# Nanobody designs against a DUF4160 domain-containing protein

The target, a DUF4160 domain-containing protein from unclassified Acidobacteriota: MPTFVRRGGFEIRIYTLDHPPPHVHVFKAGAILKVDLSTCLVTEIAGDISDRNVRRAERLVAAHAEGLRQEWETLHGQE

The starting nanobody (both chains are numbered sequentially): QVQLVESGGGLVQAGGSLRLSCAASGITDSIIFMGWYRQAPGKERELVAGIMLSDGSTYYADSVKGRFTISRDNAKNTVYLQMNSLKPEDTAVYYCAAYEDGGGLKSYWGQGTQVTVSS

All structures and binding outcomes here are computed, and none is measured.

## Methionine 52 to phenylalanine, serine 57 to arginine

Q: What do these CDR2 changes do to the starting design?

A: The modelled interface improves, and this design becomes the parent. Met52 lay against target Phe27 and Ile32, whereas Phe52 meets Phe27 and Arg13, plausible partners for an aromatic ring. Ser57 only grazed target Arg13, while Arg57 forms a salt bridge with Glu11, despite nearby Arg6 and Arg13. Binder Tyr59 loses its hydrogen bonds. Either change could supply the gain.

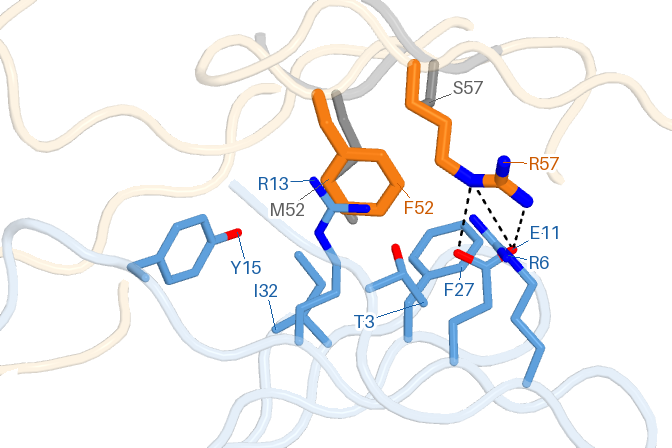
Methionine 52 to phenylalanine and serine 57 to arginine near target Glu11, Arg13 and Phe27, with old side chains gray, new ones orange and target residues blue. Each close-up shows one of several predicted models, with close polar atoms joined by dashes; only those that persist from model to model count as bonds in the text.

## Arginine 57 to tyrosine, leucine 105 to asparagine

Q: What if CDR2 gives up a charge and CDR3 gains a polar group?

A: Predicted affinity is far lower, and no reliable pose emerges. Tyrosine cannot replace the salt bridge to target Glu11. Asparagine probably suits target Ile32, Ile45 and Ala46 less well than the nonpolar leucine that nestled among them.

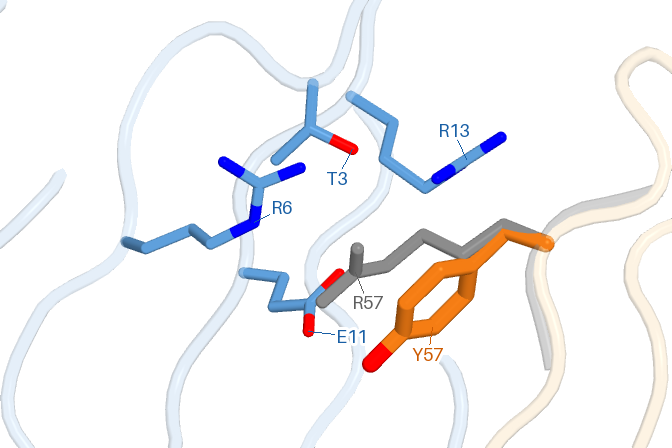
Arginine 57 to tyrosine, overlaid on the parent's pose near target Arg6, Glu11 and Arg13.

## Phenylalanine 52 to tyrosine, aspartate 101 to glutamate

Q: How do two conservative changes fare?

A: The calculation strongly disfavors them and finds no dependable pose. In CDR3, Asp101 made a salt bridge with target Lys34 and a hydrogen bond with His25. A longer acid may misalign these, or the added hydroxyl at 52 may fit poorly beside target Phe27.

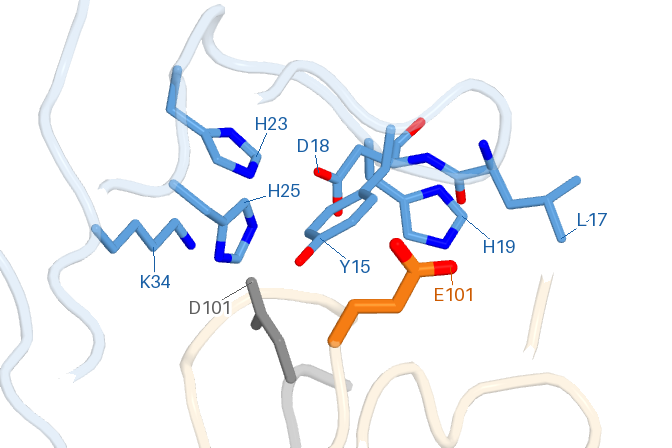
Aspartate 101 to glutamate near target Asp18, His25 and Lys34.

## Aspartate 55 to alanine, tyrosine 99 to valine

Q: What follows from smaller side chains in CDR2 and CDR3?

A: This is expected to be a much weaker binder, with an uncertain pose. Alanine forfeits the salt bridge to target Arg13, and valine probably cannot span target Ile32, Ala46 and Gly47 as the ring did.

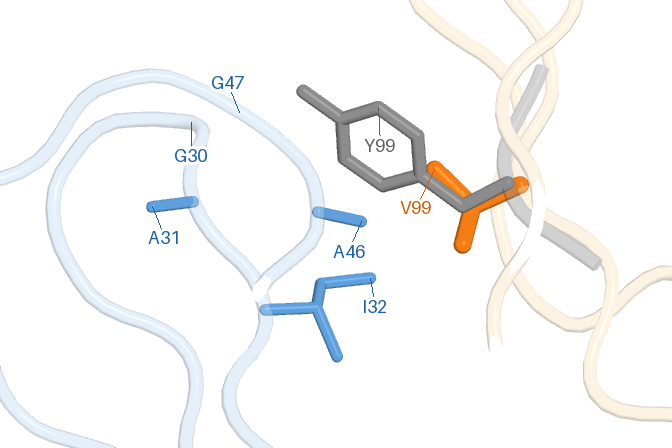
Tyrosine 99 to valine near target Gly30, Ile32, Ala46 and Gly47.

## Serine 54 to tyrosine, glycine 103 to arginine

Q: And what about larger side chains in those loops?

A: The modelled interface deteriorates. Ser54 rested against target Tyr15, while Tyr54 instead touches Met1 and hydrogen-bonds to Thr16. Gly103 brushed target Lys34 and Glu44, but Arg103 finds no lasting partner. Losing glycine's flexibility may be part of the cost.

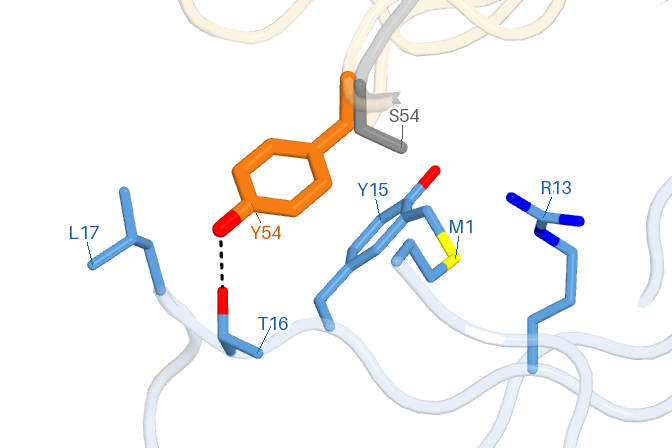
Serine 54 to tyrosine near target Met1, Tyr15 and Thr16.

## Phenylalanine 52 to tyrosine, leucine 105 to methionine

Q: How does tyrosine in CDR2 combine with methionine in CDR3?

A: Predicted affinity is again far lower, with no trustworthy pose. Besides its nonpolar contacts, Leu105 made a backbone hydrogen bond to target Glu44, and flexible methionine may seat this segment less firmly. Tyr52 is also suspect, though it never appears alone.

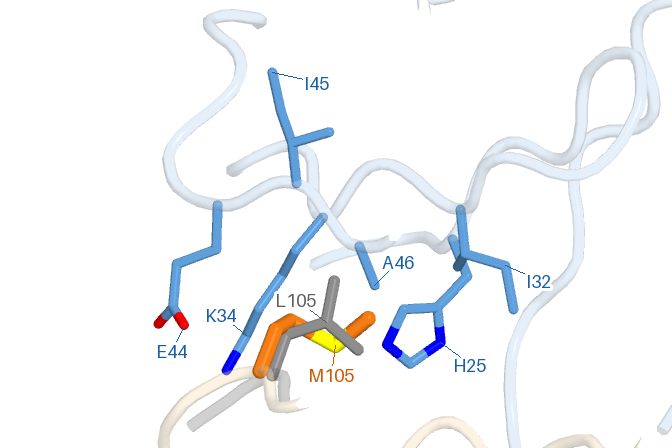
Leucine 105 to methionine near target Ile32, Glu44, Ile45 and Ala46.

## Serine 30 to tyrosine, tyrosine 99 to phenylalanine

Q: What happens when CDR1 gains a ring and CDR3 loses a hydroxyl?

A: The calculation favors this design, making it the new parent. Ser30 had no steady partner, and Tyr30 just reaches target Leu17. Phe99 gives up the hydrogen bond to target Gly30's backbone but stays against Ile32 and Ala46, suggesting that the ring matters more than the hydroxyl. Binder Ile32 also gains contact with target His25. The credit cannot be divided.

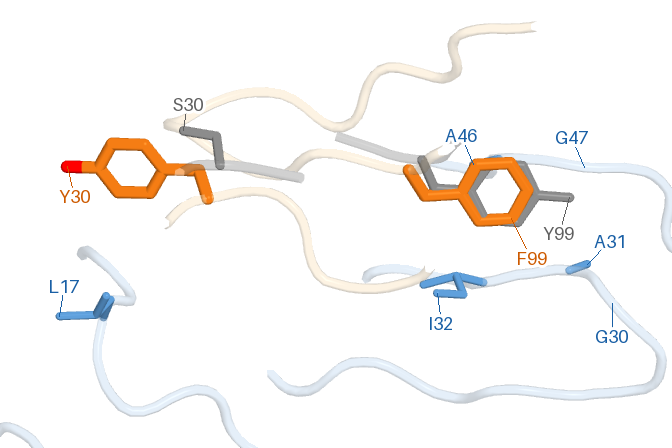
Tyrosine 99 to phenylalanine and serine 30 to tyrosine near target Leu17, Gly30, Ile32 and Ala46.

## Leucine 53 to tyrosine, serine 107 to aspartate

Q: What do a ring in CDR2 and an acid in CDR3 bring?

A: The result is expected to be a weaker binder. Neither residue at 53 engages the target steadily. Asp107 sits more closely against target Ala46 than serine did, and placing a charge beside a methyl group may be costly.

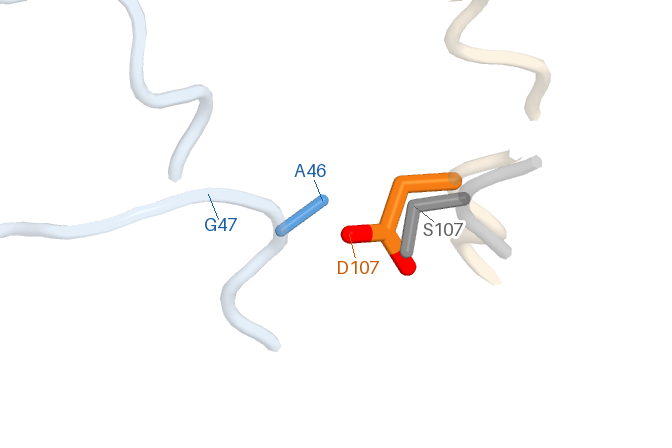
Serine 107 to aspartate near target Ala46 and Gly47.

## Phenylalanine 33 to lysine, aspartate 55 to tyrosine

Q: What if CDR1 trades a ring for a charge, and CDR2 does the reverse?

A: The design is heavily disfavored by the calculation, and its pose is unresolved. Phe33 covered target Phe27 and Ile32, a greasy surface probably ill suited to lysine. Tyr55 also removes the charge that paired with target Arg13.

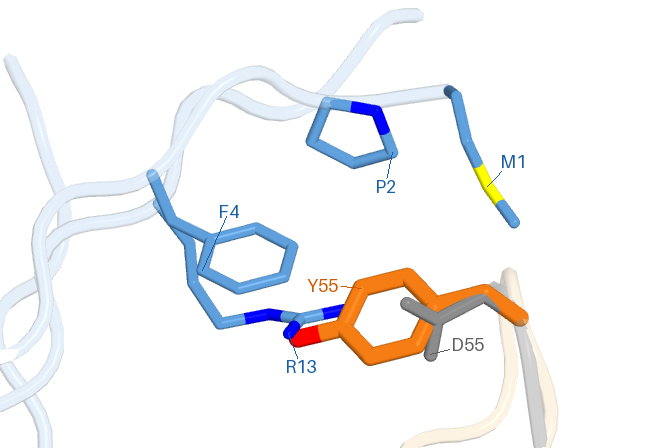
Aspartate 55 to tyrosine, overlaid on the parent's pose near target Met1, Pro2 and Arg13.

## Glycine 103 to leucine, leucine 105 to methionine

Q: How does CDR3 take these nonpolar replacements?

A: Predicted affinity is much lower, and no convincing pose appears. In this parent, Gly103's backbone hydrogen-bonds to target His19, an arrangement a bulky side chain could disturb. Met105 may again fit less well than leucine against target Ile32 and Ala46.

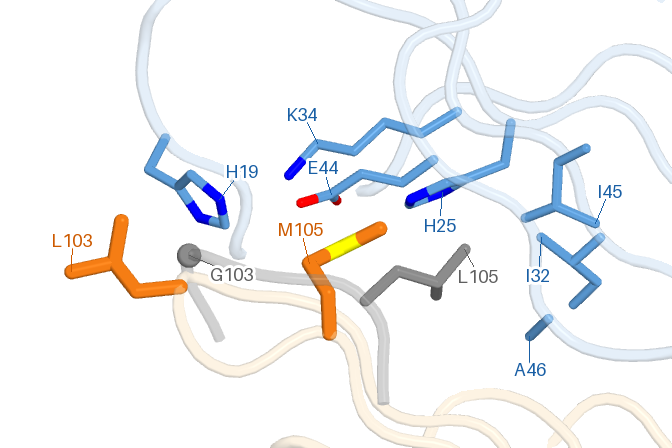
Leucine 105 to methionine and glycine 103 to leucine, overlaid on the parent's pose near target His19, Ile32 and Ala46.

## Phenylalanine 52 to aspartate, tyrosine 59 to methionine

Q: What comes of replacing these CDR2 rings?

A: The modelled interface deteriorates sharply. Asp52 gains a salt bridge with target Arg13 and a hydrogen bond with Tyr15, while Met59 only skims Gly30. However, binder positions 33, 47, 52 and 59 all lose touch with target Phe27. The polar gains apparently cannot pay for uncovering that ring.

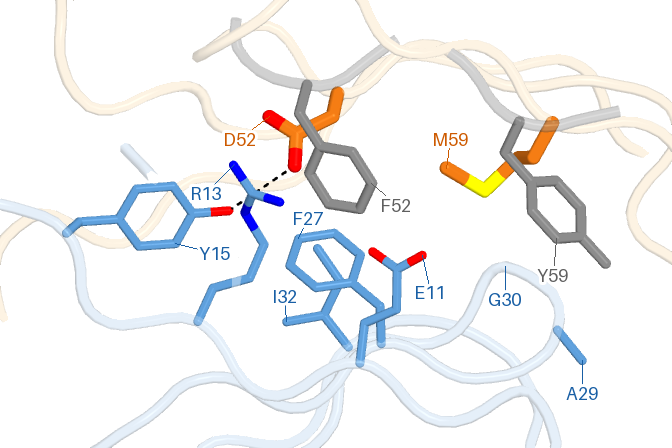
Phenylalanine 52 to aspartate and tyrosine 59 to methionine near target Arg13, Tyr15 and Phe27.

## Phenylalanine 52 to arginine, leucine 53 to phenylalanine

Q: What about a positive charge and a neighboring ring in CDR2?

A: A far weaker binder is expected. Arg52 still touches target Arg13 and Phe27 and forms a salt bridge with Glu11, but probably suffers repulsion from Arg6 and Arg13. Position 53 remains without a steady partner, and binder Phe33 loses target Phe27.

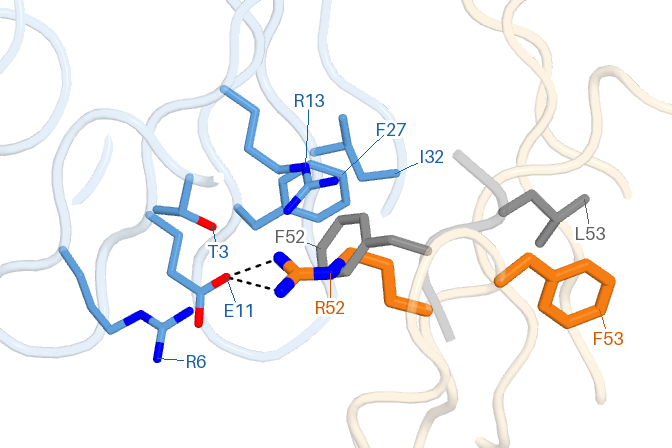
Phenylalanine 52 to arginine and leucine 53 to phenylalanine near target Arg6, Glu11, Arg13 and Phe27.

## Aspartate 29 to glutamate, phenylalanine 52 to leucine

Q: How do changes that preserve charge in CDR1 and nonpolar character in CDR2 fare?

A: They are strongly disfavored by the calculation. Glu29 still touches target Leu17, and Leu52 still meets Arg13 and Phe27, although binder Leu47 loses Phe27. The contacts hardly explain so large a drop, but a flat ring may fill the site better than leucine.

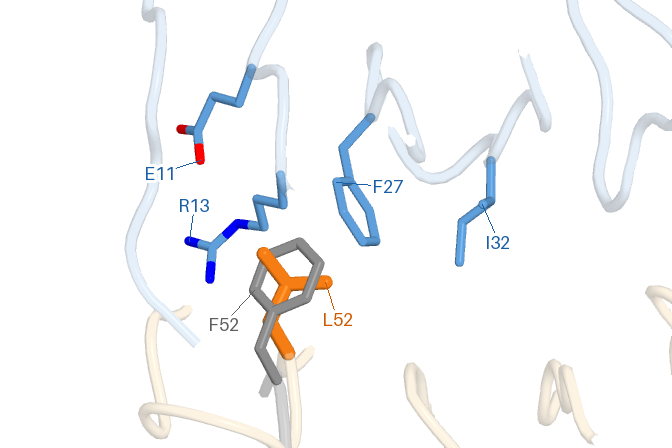
Phenylalanine 52 to leucine near target Arg13, Phe27 and Ile32.

## Arginine 57 to lysine, glycine 104 to threonine

Q: What do a different base in CDR2 and a branched residue in CDR3 do?

A: Predicted affinity is higher, and this design becomes the parent. Lys57 keeps the salt bridge to target Glu11 and no longer crowds Arg13, perhaps easing repulsion. Thr104, like glycine, only brushes target Lys34 and Glu44. Binder Tyr59 regains its hydrogen bond to target Glu11, and binder Gly103 makes a backbone hydrogen bond with target Lys34. Either change may contribute.

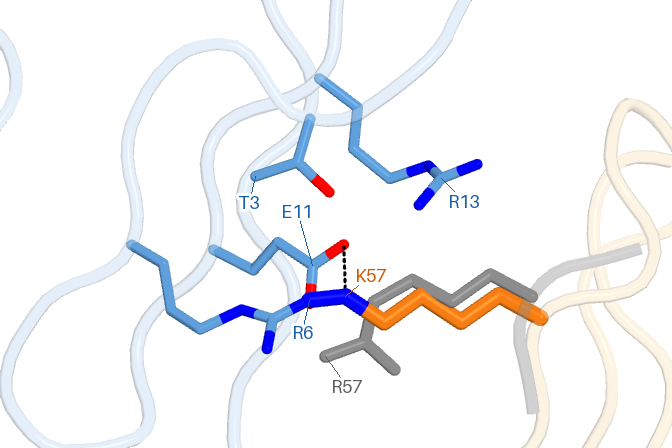
Arginine 57 to lysine near target Arg6, Glu11 and Arg13.

## Isoleucine 32 to leucine, glycine 102 to serine

Q: What follows from these modest changes in CDR1 and CDR3?

A: Predicted affinity is essentially unchanged, so the parent stays. Binder Leu32 keeps isoleucine's contacts with target Tyr15 and Ile32 and adds His25, suggesting that either shape fits. Position 102 has no steady partner before or after.

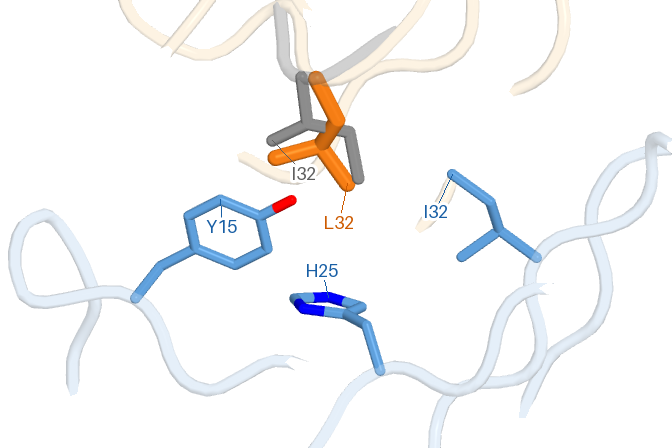
Isoleucine 32 to leucine near target Tyr15, His25 and Ile32.

## Leucine 53 to tryptophan, lysine 57 to arginine

Q: What if arginine returns to CDR2 alongside tryptophan?

A: The modelled interface deteriorates. Arg57 keeps the salt bridge to target Glu11 but again approaches Arg13, and binder Tyr59 loses its hydrogen bond to Glu11. This fits a preference for lysine, although Trp53, which like leucine finds no steady partner, may share the blame.

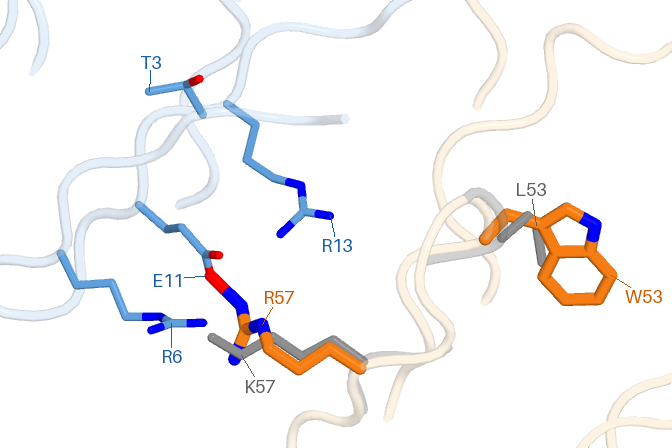
Lysine 57 to arginine and leucine 53 to tryptophan near target Arg6, Glu11 and Arg13.

## What this target wants

The best design carries Tyr30, Phe52, Lys57, Phe99 and Thr104. It is expected to be a far stronger binder than the start, and its interface is modelled with confidence.

Its sequence: QVQLVESGGGLVQAGGSLRLSCAASGITDYIIFMGWYRQAPGKERELVAGIFLSDGKTYYADSVKGRFTISRDNAKNTVYLQMNSLKPEDTAVYYCAAFEDGGTLKSYWGQGTQVTVSS

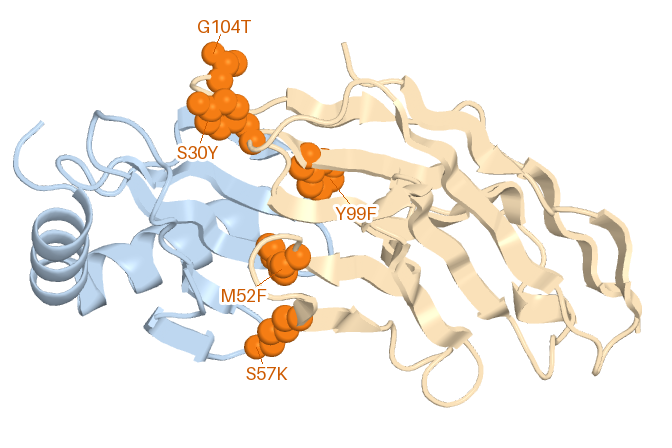
The final complex, with the target pale blue, the binder pale orange and side chains that differ from the start as orange spheres.

The predictions favor covering target Phe27 and Ile32 with the binder's aromatic Phe33, Phe52, Tyr59 and Phe99 and its aliphatic Leu105, with isoleucine or leucine at binder position 32. Around this core they favor matched charges: binder Asp55 with target Arg13, Lys57 with Glu11, and Asp101 with Lys34. In the framework, never varied here, binder Tyr37 and Leu47 meet the target loop at Gly30, and binder Arg45 pairs with target Asp48.

The calculation disfavors designs that put charge into the nonpolar core, replace Phe52 or Leu105, remove the acid at 55, enlarge Gly103 or add a ring at 53. Because the changes come in pairs, each of these preferences is an inference.